# Minibinder design against an Oxalobacter DUF3168 domain-containing protein

Target sequence: MSLQSEFETLVGASCDNRVYPNVAPAEAEKPYLTYFRASSVPATLDMDSEEVIQLFNTVLQVDACAATYTEAVNLAHDVRMKLREWERQNKVRQEKDLYEVETGLHHVVCEISVWHP

Starting binder, 75 residues: DKAAEEFVVKSFEILDEAYLESDDKEEVKKFAKGIAKKLLKLVKKDPELKRLLTEQMIRSVIDIEFLLDVFRLAQ

Predicted complex (target, then binder):
Amino acid sequence: MSLQSEFETLVGASCDNRVYPNVAPAEAEKPYLTYFRASSVPATLDMDSEEVIQLFNTVLQVDACAATYTEAVNLAHDVRMKLREWERQNKVRQEKDLYEVETGLHHVVCEISVWHP
Amino acid sequence: DKAAEEFVVKSFEILDEAYLESDDKEEVKKFAKGIAKKLLKLVKKDPELKRLLTEQMIRSVIDIEFLLDVFRLAQ
């Protein structure tokens, strides 16, 4: 299972499975999550010219998007609770608020570092 | 090999416990180096054990960067 599919499965219940890679459909019901891979960096260890360990640190940017600030904050909170149960080591590196004027949506934006094979 | 798989799993149980109980991370790193040497030799040529090793690392309470440093020192 891809990291993206695993993440969608992990957080889906928080927003009736409205989890969209990159961009939400124009008519998407609120609240919803969007996410994208901001970076992915390999970490490897070789022994006698043989790769013994290979892992990736991937940063996902996740937006909790809602019509009200309180709804966006609550959705972001639910995501953080799900992340605590994720079997993969992960860390919320940063969280910030913004308001998107064009859509009238409040965003709580989370940067999540996750380790995976 | 079930015995080898058990060693990998047990090794991380030991490492996790030592990490949680110690305030001295340098002492943990020195202790962990010995276990890490055995793990590297055990998994080196076995793809299934390599997968198990990385799976244990991902699930460990020990920060993966700390673990990678330990394994680098152990080789």
């Amino acid at each position: 299972m891809s990291l993206q599919s695993e993440f969608e499965t992990l957080v889906g219940a928080s927003c009736d499975n409205r989890v969209y890679p990159n961009v939400a459909p124009a008519e998407a019901e609120k609240p919803y999550l969007t996410y994208f891979r901001a970076s992915s960096v390999p970490a490897t260890l070789d022994m006698d010219s043989e790769e013994v360990i290979q892992l990736f640190n991937t940063v996902l940017q996740v937006d909790a998007c809602a019509a009200t600030y309180t709804e966006a904050v609550n959705l972001a909170h639910d995501v953080r609770m799900k992340l605590r149960e994720w079997e993969r080591q992960n860390k919320v590196r940063q969280e910030k608020d913004l308001y998107e004027v064009e859509t009238g949506l409040h965003h709580v934006v989370c940067e999540i570092s996750v380790w995976h094979p | 090999d079930k015995a080898a798989e058990e060693f990998v799993v047990k090794s991380f149980e030991i490492l996790d416990e030592a990490y949680l109980e110690s305030d001295d991370k340098e002492e943990v790193k020195k202790f962990a180096k010995g276990i890490a040497k055995k793990l590297l030799k055990l998994v080196k040529k076995d793809p299934e054990l390599k997968r198990l090793l990385t799976e244990q690392m991902i699930r460990s309470v020990i920060d993966i960067e700390f673990l990678l440093d330990v394994f680098r020192l152990a080789q």

The target site comprised the largely strand-forming stretch A43–L55, the E87–Q89 loop and W115–P117. The binder met it with helices 2 to 4 and adjoining loops. All structures and reported effects on binding came from computation, not experiment. Each variant was compared with the reference, the best design up to that point. Swaps always refer to the binder.

## The target strand around E50 and V52

K50F replaced a helix 3 lysine that formed a salt bridge with target E50, hydrogen-bonded to the E51 backbone and lay against V52. Predicted affinity came out far behind the starting design, with no reliable bound structure. Phenylalanine can make neither polar interaction, a likely cause.

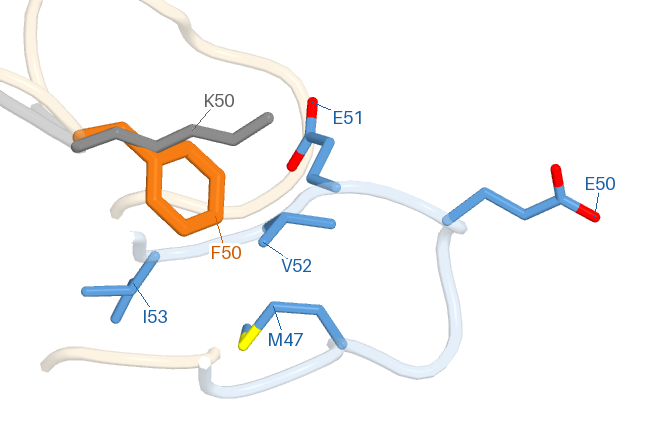
K50F near target E50, E51 and V52, with the old side chain gray, the new one orange and target residues blue. Here and below, any dashes link polar atoms that lie close in one sampled model; the text counts only contacts that most of the models share.

L40V and V43A shortened two helix 2 residues, the first resting on target V52, the second grazing it. If tested, this variant should trail the reference. V40 reached target M47 and V52, but binder K50 lost its salt bridge, perhaps through a shift in seating.

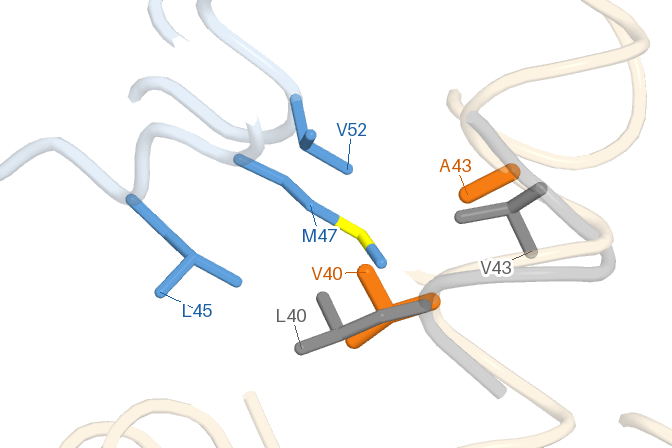
L40V and V43A near target L45, M47 and V52.

K50R came with D63P, at a loop residue that only brushed target Q89. The binder's predicted hold tightened, and both swaps entered the reference. R50 kept the lysine's interactions and also lay against target E50, while P63 remained marginal. Arginine's broader charged group or a stiffer loop could have helped.

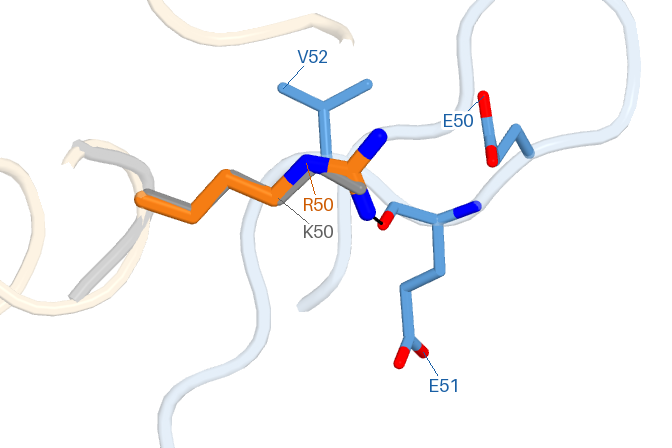
K50R near target E50, E51 and V52.

## The R88 loop and the flanking contacts

I58E changed a helix 3 residue that contacted target L55, R88, H116 and P117 and paired backbones with Q89. Alongside it, Q75Y changed a residue resting on target L45. Modelled affinity fell far behind the reference. E58 gained a salt bridge to R88 and Y75 reached target M47, but the Q89 pairing disappeared, as did binder R50's hydrogen bond. The new contacts apparently could not compensate.

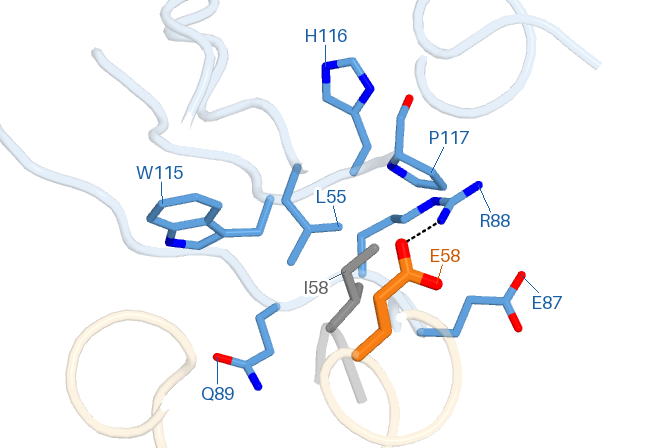
I58E near target L55, R88, Q89 and P117.

R59Y removed a salt bridge to target E87, while L68V shortened a helix 4 residue that skimmed target A43 and I53. This variant should do far worse in a test, as no convincing complex emerged. Either swap could have been responsible.

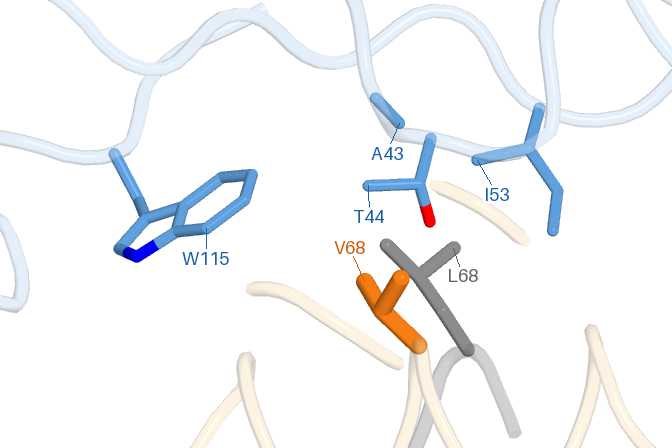
L68V near target A43, I53 and W115.

R50I and R59Y together removed the binder's salt bridges to target E50 and E87. The predicted hold loosened drastically, and placement was again uncertain. Both failures to find a bound structure with R59Y cast suspicion on tyrosine, although it was never tried alone.

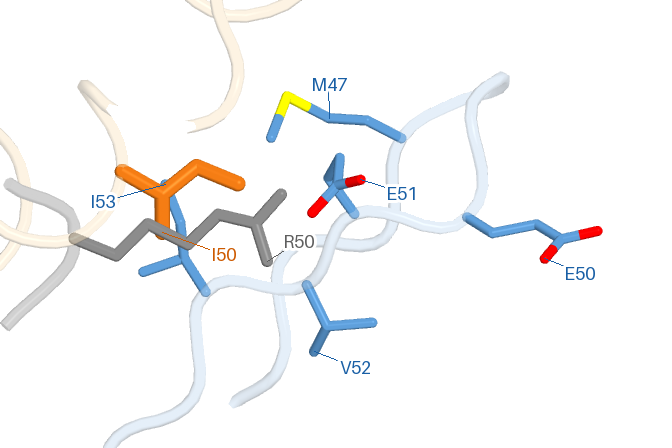
R50I near target E50, E51 and V52.

L40V was next paired with I62M. Binder L40 now rested on target L45 and M47, and I62 hydrogen-bonded through its backbone to target Q89. Computed affinity came out far behind, with no dependable binding geometry. Methionine might have disturbed the binder loop, but L40V had already appeared in a weaker variant.

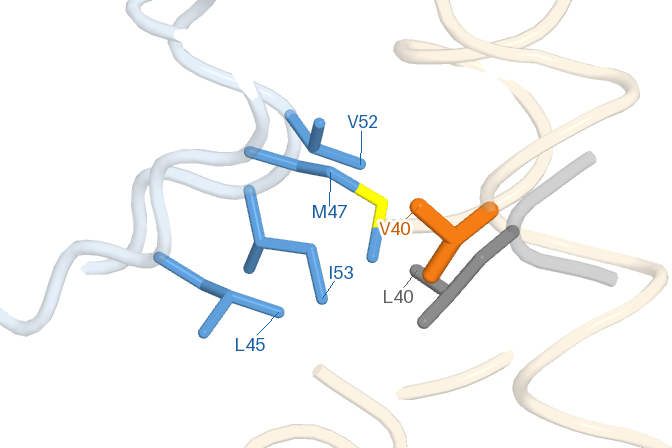
L40V near target L45, M47 and V52.

## Helix 3 across the middle of the site

R50K restored the lysine facing target E50, and T54L enlarged a residue touching target L55. In a test, the pair should finish behind the reference. L54 added target I53, but K50 kept only its hydrogen bond to the E51 backbone. The missing salt bridge may have outweighed the extra packing.

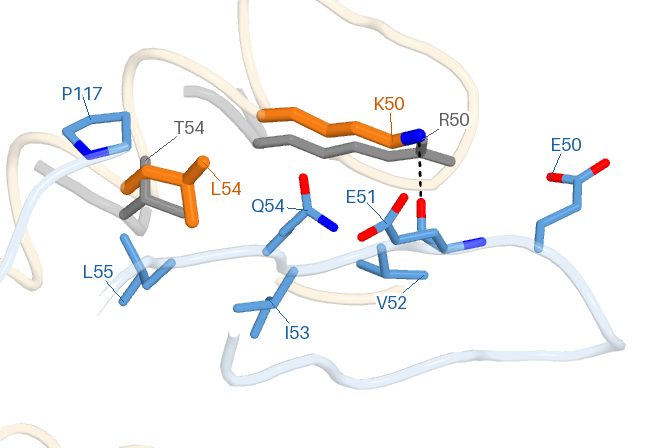
R50K and T54L near target E50, E51, I53 and L55.

A3E altered a helix 1 residue with no lasting target contact, and I58T altered the isoleucine beside target L55, R88 and P117. The modelled hold tightened, and both swaps were carried forward. T58 kept the Q89 backbone pairing, hydrogen-bonded to R88 and touched target W115, H116 and P117. Binder E55 also gained a salt bridge to R88. With E3 still away from the interface, threonine was the likelier contributor, though it was not isolated.

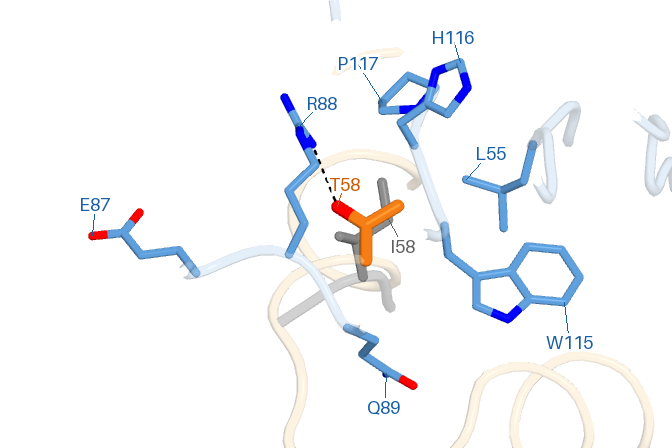
I58T near target R88, Q89, W115, H116 and P117.

T54A trimmed a residue touching target L55 and P117. It came with M57I, where methionine covered target I53 and L55 and made a backbone hydrogen bond to Q89. Predicted affinity trailed the reference. I57 kept those partners, but A54 lost L55, possibly leaving that hydrophobic surface less well covered.

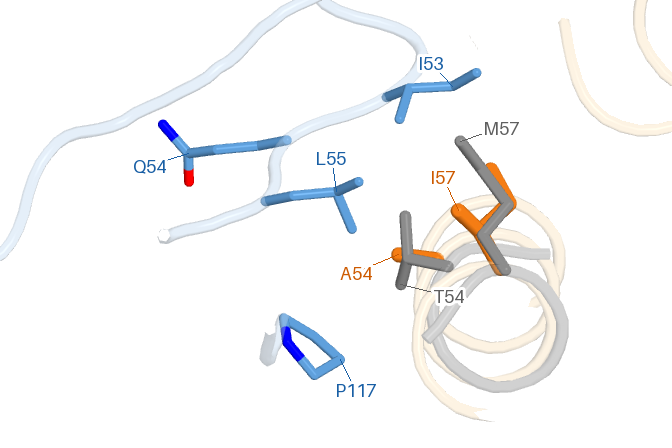
T54A and M57I near target I53, L55 and P117.

T54M lengthened the same threonine, while R59E reversed the charge of an arginine paired with target E87 but close to target R88. If tested, this variant should be about level with the reference, which was retained. M54 spread over target I53, Q54, L55 and P117, whereas E59 faced E87's like charge. Better packing may have offset the lost salt bridge, or that bridge may have mattered little.

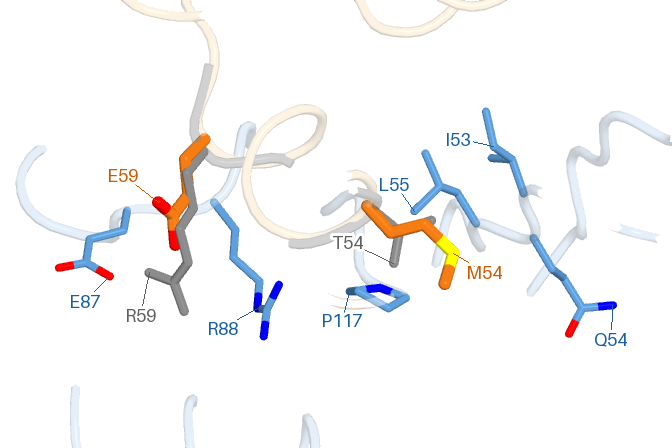
T54M and R59E near target I53, L55, E87 and R88.

R50V alone removed the arginine engaging target E50, E51 and V52. The computed hold loosened. V50 only grazed target V52 and I53, and binder M57 and F71 lost contact with I53. Like the earlier phenylalanine result, this suggested a need for a long, positive side chain.

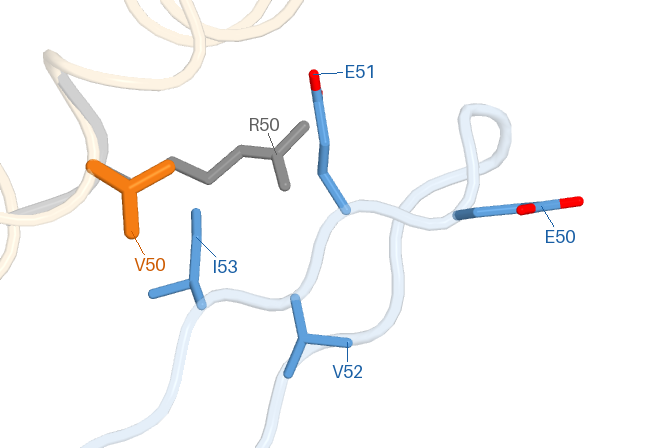
R50V near target E50, E51, V52 and I53.

## The backbone network at target Q89

M57K replaced the methionine over target I53 and L55, and S60I replaced a loop serine whose backbone bonded to target Q89. Predicted affinity dropped far behind the reference, with no credible docked arrangement. A charge on hydrophobic surface, a crowded loop, or both could explain it.

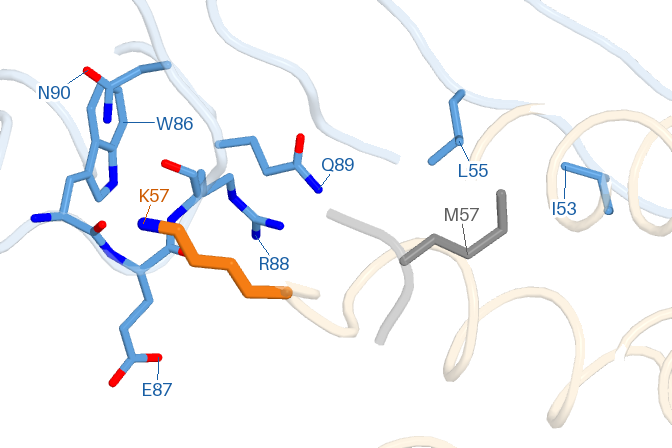
M57K, laid onto the reference's pose, near target I53, L55 and Q89.

I64V shortened a helix 4 residue that touched target L55, Q89 and W115 and bonded to Q89 through its backbone. This variant should come out ahead if tested, and it became the reference. V64 kept the hydrogen bond and W115 contact, and binder E65 now touched W115 too. Losing one methyl group perhaps let the helix settle more comfortably.

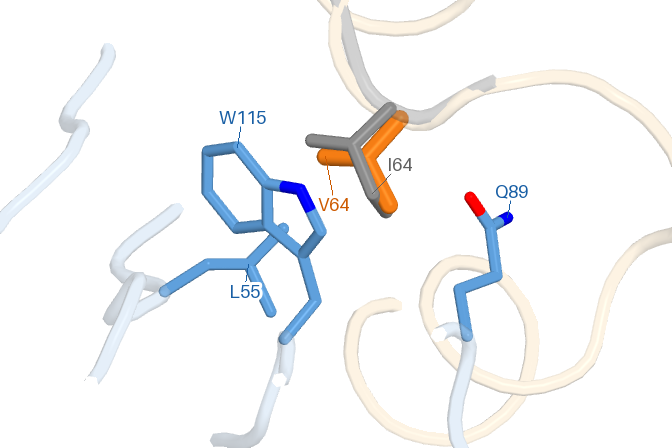
I64V near target L55, Q89 and W115.

T58N replaced the threonine that hydrogen-bonded to target R88, paired backbones with Q89 and touched W115 and H116. The predicted hold loosened sharply. N58 lay against R88 and bonded to the W115 backbone, but lost the Q89 pairing, and binder E55 lost its salt bridge. Isoleucine and threonine had both supported that pairing, unlike glutamate and asparagine, suggesting that a β-branched shape mattered.

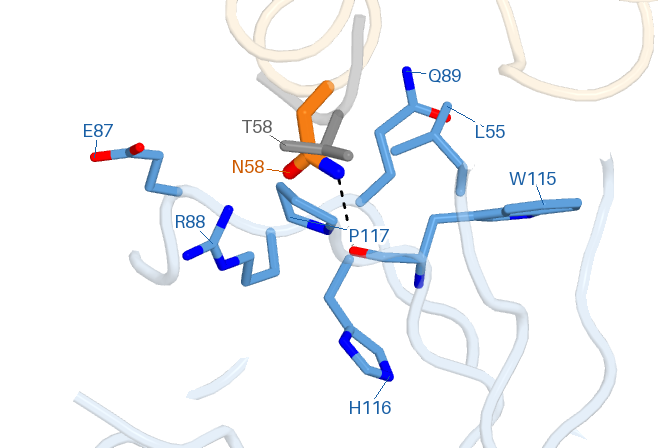
T58N near target R88, Q89, W115 and H116.

V64S put a hydroxyl in place of the valine that touched target W115 and bonded to Q89 through its backbone. Modelled affinity came out behind the reference. S64 kept both contacts and added a hydrogen bond to Q89, so the contacts alone did not explain the loss. Serine may simply have offered W115 too little nonpolar surface.

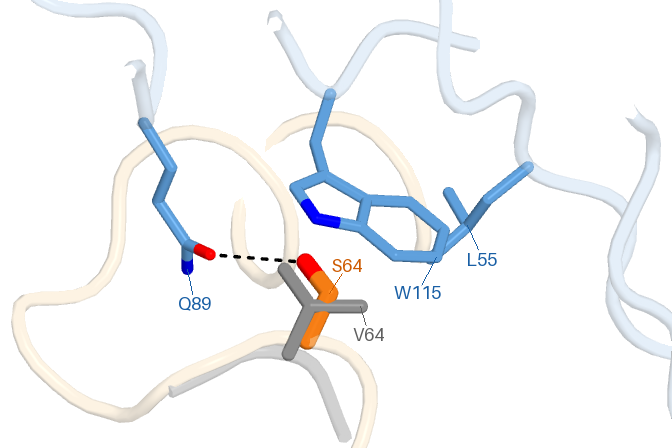
V64S near target L55, Q89 and W115.

## The whole interface

The best design carried A3E, K50R, I58T, D63P and I64V, and was predicted to bind far better than the start, with a confidently modelled interface.

Final sequence: DKEAEEFVVKSFEILDEAYLESDDKEEVKKFAKGIAKKLLKLVKKDPELRRLLTEQMTRSVIPVEFLLDVFRLAQ

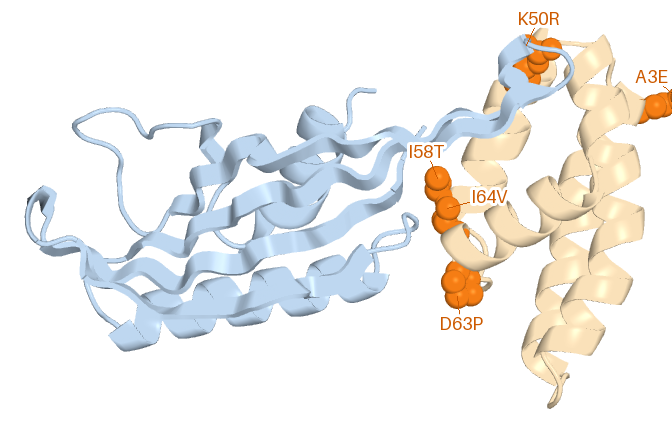
The final complex, with the target pale blue, the binder pale orange and side chains changed from the start as orange spheres.

The predictions favored a binder whose backbone engaged target Q89 through positions 57, 58, 60, 62 and 64. Position 58 did best with threonine, β-branched yet able to hydrogen-bond to target R88, and position 64 with a compact, nonpolar valine against target W115. Position 50 called for a long positive side chain, probably arginine, to meet target E50 and the E51 backbone. Keeping binder M57 over target I53 and L55, and L40 over L45 and M47, was the safer choice, while position 54 accepted threonine and perhaps methionine.

The predictions argued against hydrophobic residues at binder position 50, asparagine at 58 and serine at 64. Glutamate at 58, tyrosine at 59 and lysine at 57 were also suspect, though each was tried only alongside another swap. New contacts did not pay when the Q89 backbone pairing was lost.